Q: The target is the Rikenellaceae UPF0102 protein NCTC11190_00252: MTGRIDIGMQGEELAAAYLSAWGWSIAARRWRDGTPHGLKTDIDIVALSPDGVYHFVEVKTRTAAPGPDRRPEAAVTPAKAQRMIRAAERYMAAGKLDGEIAIDLIAVVLDGGSETPVIRYYADVAR

The starting design is a 64-residue minibinder: MRYRISLLVNGEPRRVRPSDSPAAPEVTVPKRATPEEIAEAYARNATALAEEAGLDVDVTVRRL

Here is the predicted structure of the unmutated complex.
Amino acid sequence: MTGRIDIGMQGEELAAAYLSAWGWSIAARRWRDGTPHGLKTDIDIVALSPDGVYHFVEVKTRTAAPGPDRRPEAAVTPAKAQRMIRAAERYMAAGKLDGEIAIDLIAVVLDGGSETPVIRYYADVAR
Amino acid sequence: MRYRISLLVNGEPRRVRPSDSPAAPEVTVPKRATPEEIAEAYARNATALAEEAGLDVDVTVRRL
């Protein structure tokens, strides 16, 4: 039972490529707090836009299996947004970074065969 | 080799961010699309949607 492709990894690679297409640089992927026994803090992608803003990007990957077509920005609840903000603050503090931050979402829908993925970007999904 | 998607809306430049596109919230891409392929697919989709919406949007992909 090996060799199965992780759809989350595939979606994350597409999301990183999408941001790179806009000229953004990828500062980190799958960033976690370096504390060995601390909370696992996950940030899917940290990207720096050309205007100097650090974007903390959540990547939501799913297959095109049957289900309601919901607005992806609504998938970021207030509680989730708060966790993303805290993770972003930890990243900035750990790197001793200054600058504006943004919390974004990239939705990636893989069809049943993953032949024609669909990527959608949502800015400022945290409040 | 780097690429940049550039947006002009009614002849005015916009920020270099995907959210600044009024016409194309999504893009369909090849299975293992490179950044270049994504930029080209985005430009085609955004141009078509802007035309359907009656917007004057230029989406260009520039090699840096």

Where do they meet?

A: All structures and binding effects here are computed predictions, not laboratory measurements. A binder loop runs along target residues E115 to R120, pairing backbone to backbone. Beside it, the binder's first helix and nearby residues cover a target helix bearing A17, Y18, A21 and W22.

Q: What happens with two binder mutations, R to P at position 17 and V to I at position 29?

A: This mutant underperforms the start in silico. Originally, binder R17 grazes target W22, while binder V29 rests against target P117 and I119. The mutant cannot be placed reliably, so neither loop mutation can be singled out.

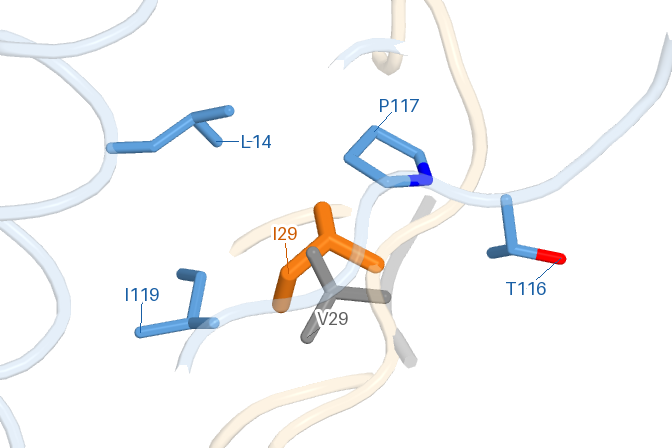
V to I at position 29, old side chain gray and new orange, with target L14, T116, P117 and I119 in blue. Only one of the repeated predictions is pictured each time, with dashes for its possible hydrogen bonds; the text goes by what most predictions agree on, which may be fewer bonds.

Q: And L to A at position 7 with Y to L at position 42?

A: The pair far outperforms the start in silico and becomes the current lead. Strand position 7 has no lasting target contact either way. In the helix, binder Y42 touches target W22, whereas leucine reaches both Y18 and W22. Binder A39 also gains target A21, and binder R2 hydrogen-bonds to the backbone of target G23. The smaller leucine may let the helix settle closer, though the mutations aren't tested separately.

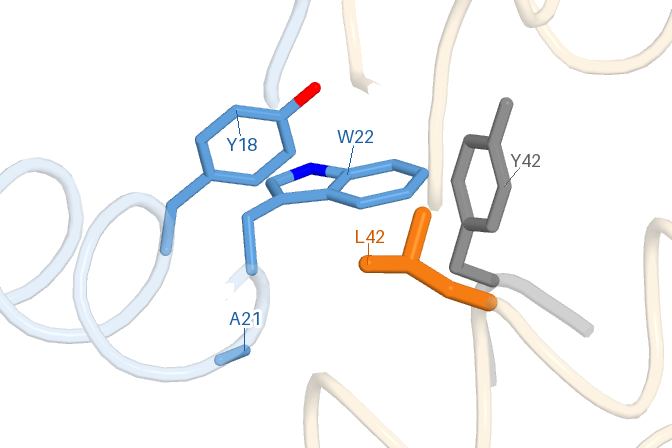
Y to L at position 42, beside target Y18, A21 and W22.

Q: What about P to G at position 25?

A: It outperforms the current lead in silico and is kept. The loop proline only brushes target I119 to Y121; glycine makes a backbone hydrogen bond to target Y18. Binder V27 now meets target I119, and binder K31 forms a salt bridge with target E115, although binder R17 loses one with target D51. Glycine's flexibility probably helps the loop fit.

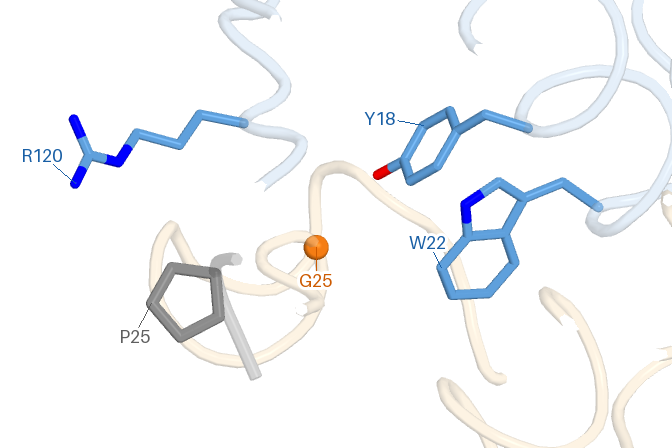
P to G at position 25, with target Y18, W22 and R120.

Q: And G to M at position 25?

A: Methionine underperforms by a wide margin in silico. The bond to target Y18 survives, but the loop's salt bridges to target R71 and E115 go, while binder R17 regains target D51. A side chain here may shift the loop.

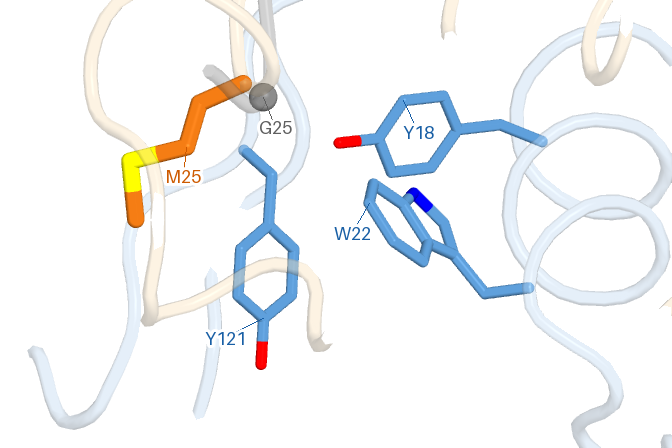
G to M at position 25, with target Y18, W22 and Y121.

Q: How about A to I at position 24 with K to L at position 31?

A: In silico, this mutant outperforms the current lead and replaces it. Isoleucine lies against target W22, which alanine hardly reaches. Leucine gives up lysine's salt bridge to target E115 but keeps the backbone bond, and sits against target Q10 and P117. Binder V29 also gains target L14. Better nonpolar coverage may explain the result, with credit unresolved between the two loop mutations.

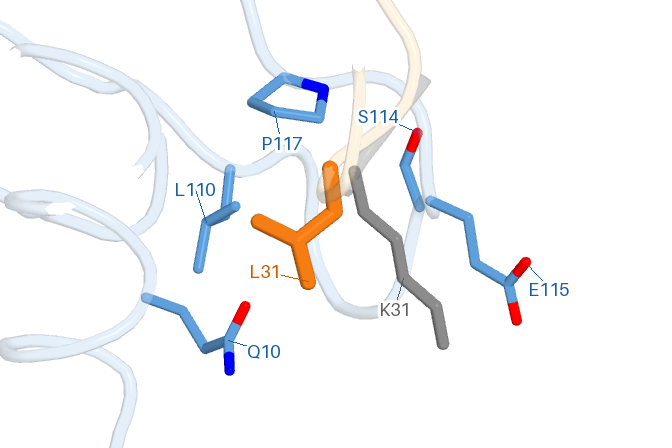
K to L at position 31, near target Q10, E115 and P117.

Q: What does R to A at position 15 do?

A: It roughly ties in silico, so the current lead stays. This strand position loses its salt bridge to target D51, which appears dispensable.

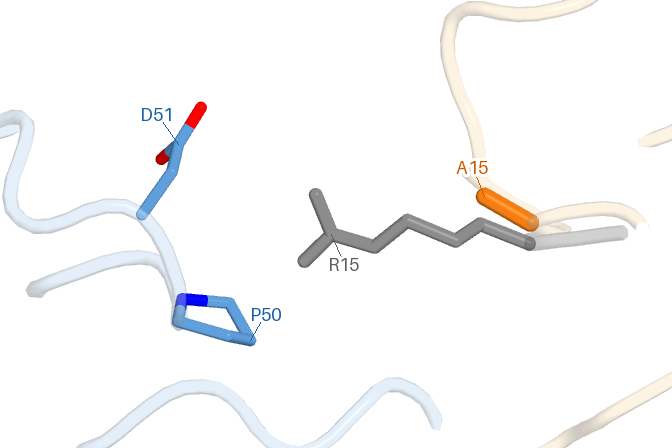
R to A at position 15, near target P50 and D51.

Q: And L to E at position 42?

A: That mutant underperforms heavily in silico. Glutamate still touches target W22 but trades packing against target Y18 for a hydrogen bond. Placing a charge against these aromatic rings probably costs more in lost hydration than the bond repays.

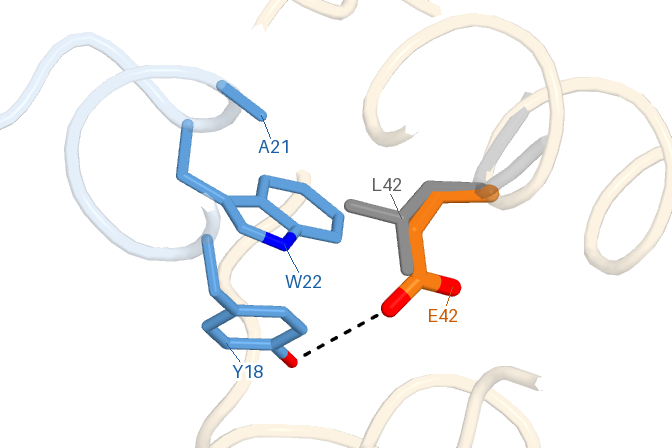
L to E at position 42, beside target Y18, A21 and W22.

Q: What about E to R at position 26?

A: The outcome in silico is about level. Salt bridges to target R71 and R120 vanish, and the new positive charge sits near the latter. Still, this loop residue stays against target V118 and R120, which may matter more than its charge.

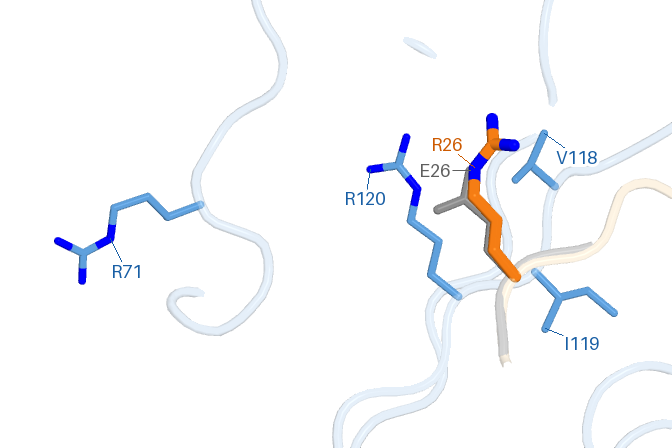
E to R at position 26, with target R71, V118 and R120.

Q: And I to P at position 24 with R to D at position 32?

A: Together they underperform in silico. Proline keeps little of isoleucine's contact with target W22, and aspartate loses arginine's faint touch on target Q10. Uncovering the tryptophan is a plausible cause, but isn't isolated.

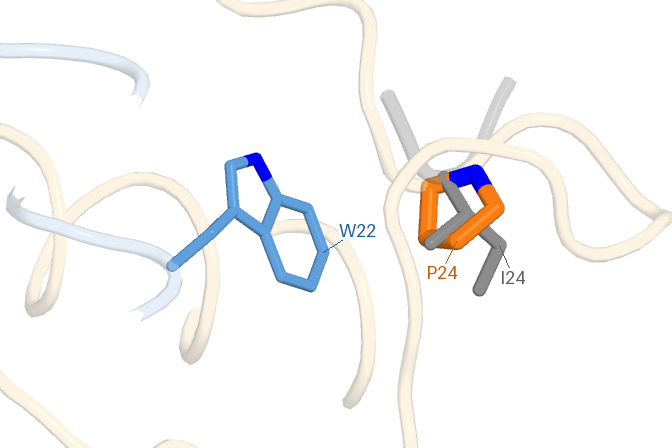
I to P at position 24, beside target W22.

Q: How about P to I at position 18 with R to A at position 32?

A: They match the current lead in silico. Isoleucine keeps the loop's contacts with target W22, W24 and Y121 and adds target Y18, which binder L42 loses, perhaps an even trade. Alanine drops the slight contact with target Q10.

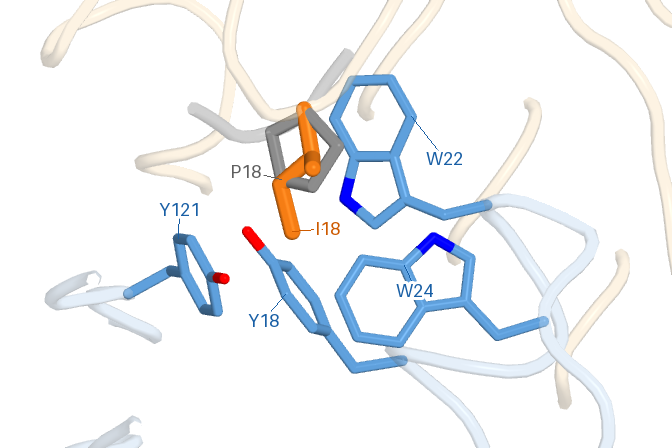
P to I at position 18, among target Y18, W22, W24 and Y121.

Q: And R to I at position 15?

A: Little changes in silico. As with alanine, the salt bridge to target D51 disappears at no evident cost.

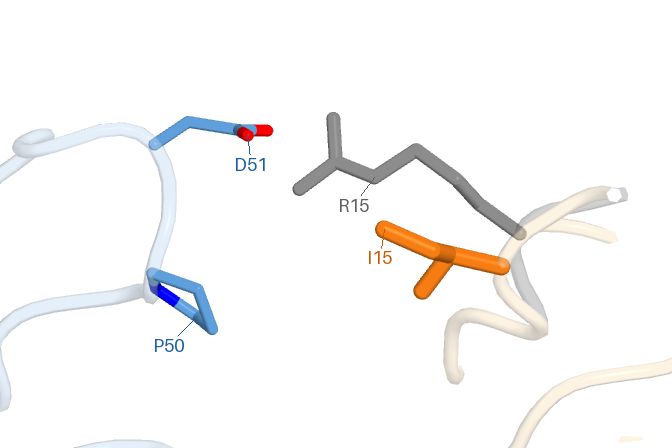
R to I at position 15, near target P50 and D51.

Q: What does L to S at position 31 do?

A: It comes out about even in silico. Serine loses target Q10, and binder V29 loses target L14, but contact with target P117 and the backbone bond to target E115 persist. Leucine's bulk therefore seems unnecessary.

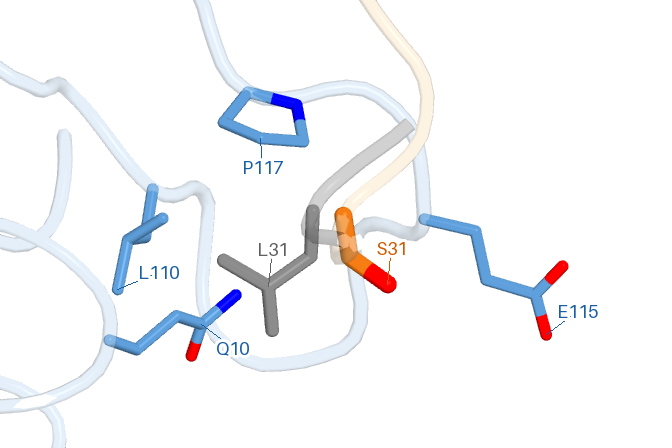
L to S at position 31, near target Q10, E115 and P117.

Q: And R to P at position 2 with R to E at position 17?

A: This mutant greatly underperforms in silico. Binder R2 lies across target S20, G23 and S25, hydrogen-bonding to the glycine's backbone; proline keeps only target S20. Binder E17 scarcely touches the target, but its charge might repel target D51, whose bridge to binder R15 is lost. Either loop mutation could be responsible.

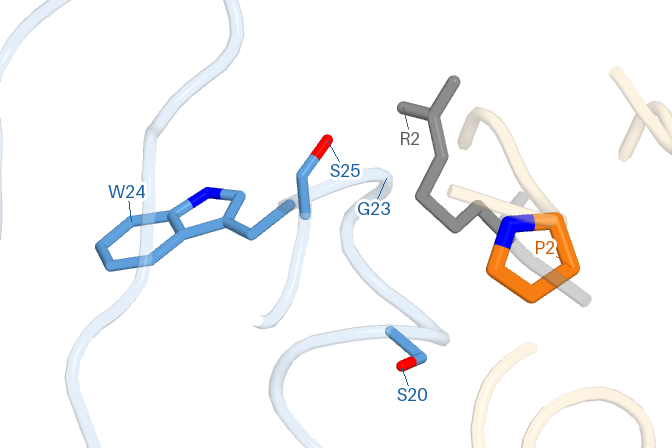
R to P at position 2, with target S20, G23 and S25.

Q: What about P to V at position 35 with I to L at position 38?

A: In silico it is a draw. Both helix positions stay on target A17; valine adds target A21, while leucine exchanges that residue for target L14. This patch seems to accept different nonpolar shapes.

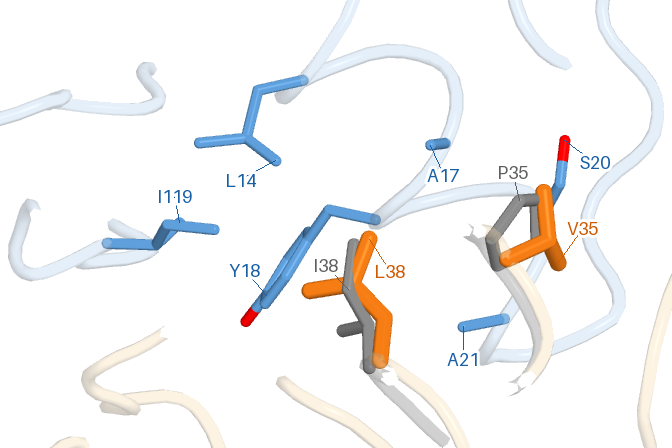
P to V at position 35 and I to L at position 38, facing target L14, A17, Y18 and A21.

Q: And G to F at position 25?

A: Phenylalanine underperforms sharply in silico. It keeps the backbone bond to target Y18 and reaches target W22, but binder I24 loses that tryptophan. The ring may be displacing its neighbor.

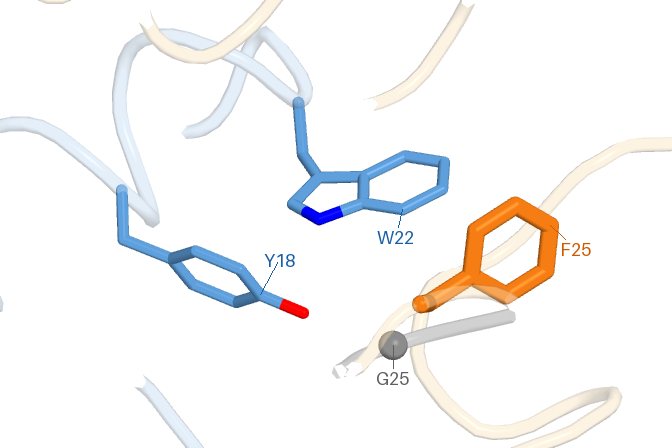
G to F at position 25, beside target Y18 and W22.

Q: How about R to Q at position 32 with L to T at position 64?

A: They are on par with the current lead in silico. Glutamine skims target Q10 as arginine does, and the binder's terminal residue loses only a glancing contact with target G23.

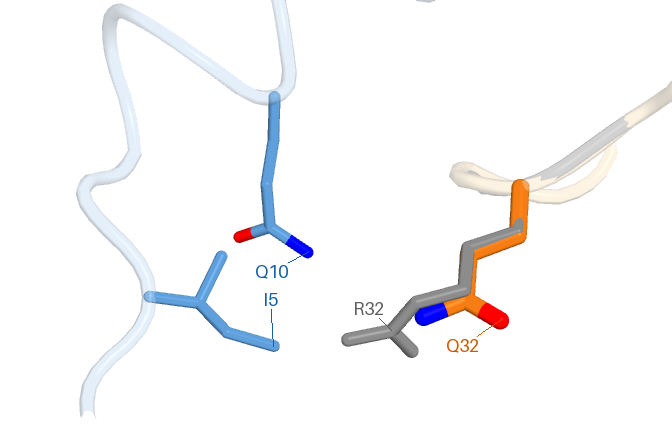
R to Q at position 32, near target I5 and Q10.

Q: And M to S at position 1 with R to T at position 32?

A: No real difference emerges in silico. Serine, like methionine, just brushes target S20, while threonine lets go of target Q10. Both loop positions look peripheral.

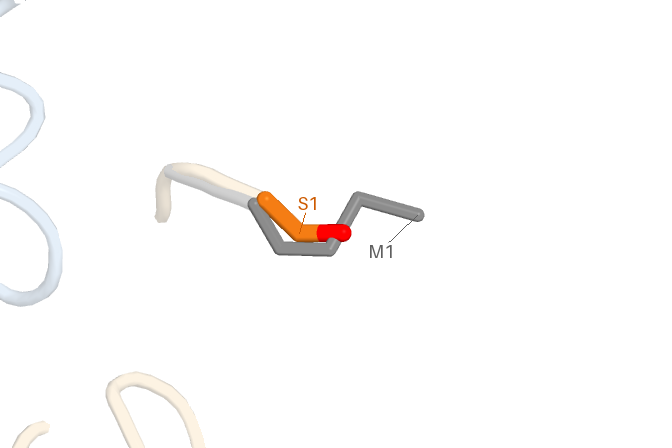
M to S at position 1, with no target residue near enough to draw.

Q: What about I to W at position 24 with G to V at position 25?

A: The combination underperforms in silico. Both new residues touch target W22 and the bond to target Y18 remains, but binder E26 loses its bridge to target R71. Despite new hydrogen bonds elsewhere, to target S25 and Q10, the loop may be crowded by either mutation.

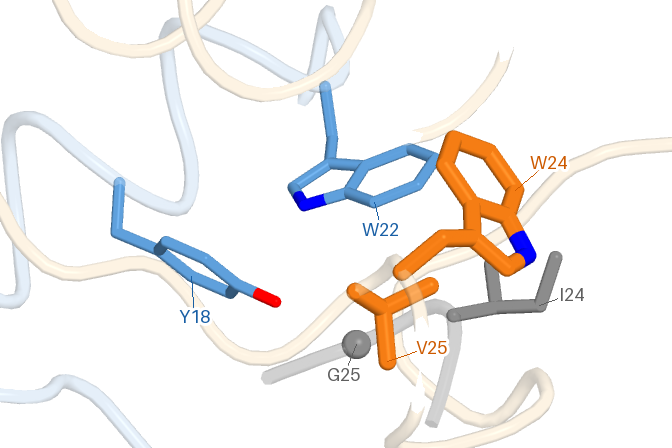
I to W at position 24 and G to V at position 25, beside target Y18 and W22.

Q: And E to Y at position 26 with V to L at position 27?

A: In silico, this mutant underperforms the current lead. Tyrosine stays against target V118 and R120 without glutamate's salt bridges. Leucine keeps target Y18 and the backbone bond to target I119, but no longer nestles against that isoleucine. Since arginine is tolerated at position 26, poorer fit at 27 is plausible, though unproven.

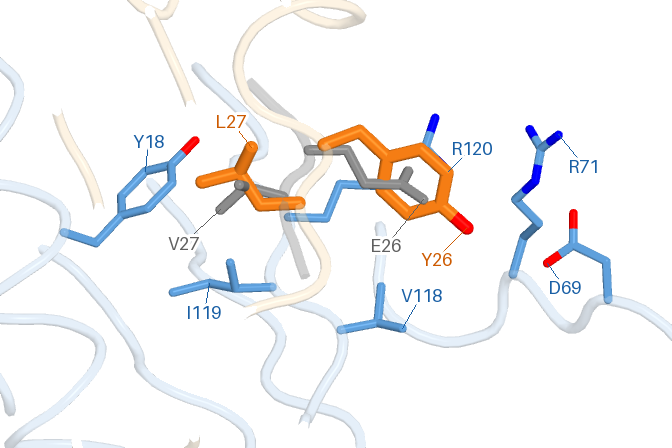
E to Y at position 26 and V to L at position 27, with target Y18, R71, I119 and R120.

Q: Which design comes out best?

A: The current lead, which far outperforms the start in silico and has a confidently predicted interface. It carries binder A7, I24, G25, L31 and L42: MRYRISALVNGEPRRVRPSDSPAIGEVTVPLRATPEEIAEALARNATALAEEAGLDVDVTVRRL

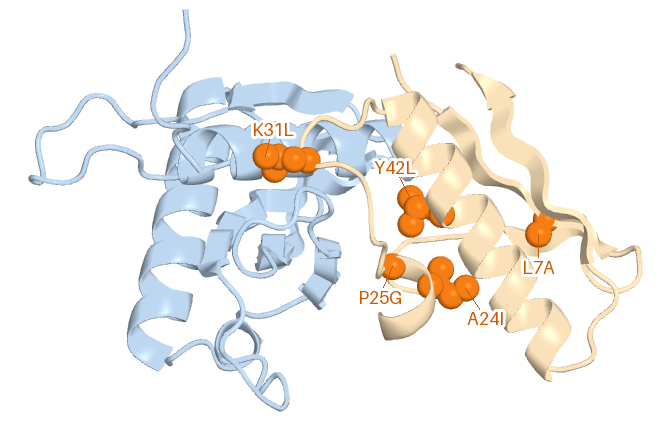
The final complex, target pale blue and binder pale orange, with side chains that differ from the start as orange spheres.

Q: So what does this target want from a binder?

A: The predictions favor nonpolar cover for target Y18 and W22, supplied by binder I5, V16, P18, I24, V27, I38 and L42. They also favor a loop whose backbone at positions 27, 29 and 31 pairs with target I119, P117 and E115, with glycine at binder position 25 and the valines at 27 and 29 retained. Salt bridges from binder positions 15 and 26 appear optional, and positions 31 and 32 accept small polar side chains.

They argue against a negative charge at binder position 42 and bulk at 25. Less certainly, because those mutations come paired, they disfavor proline at 2, 17 or 24, and glutamate at 17.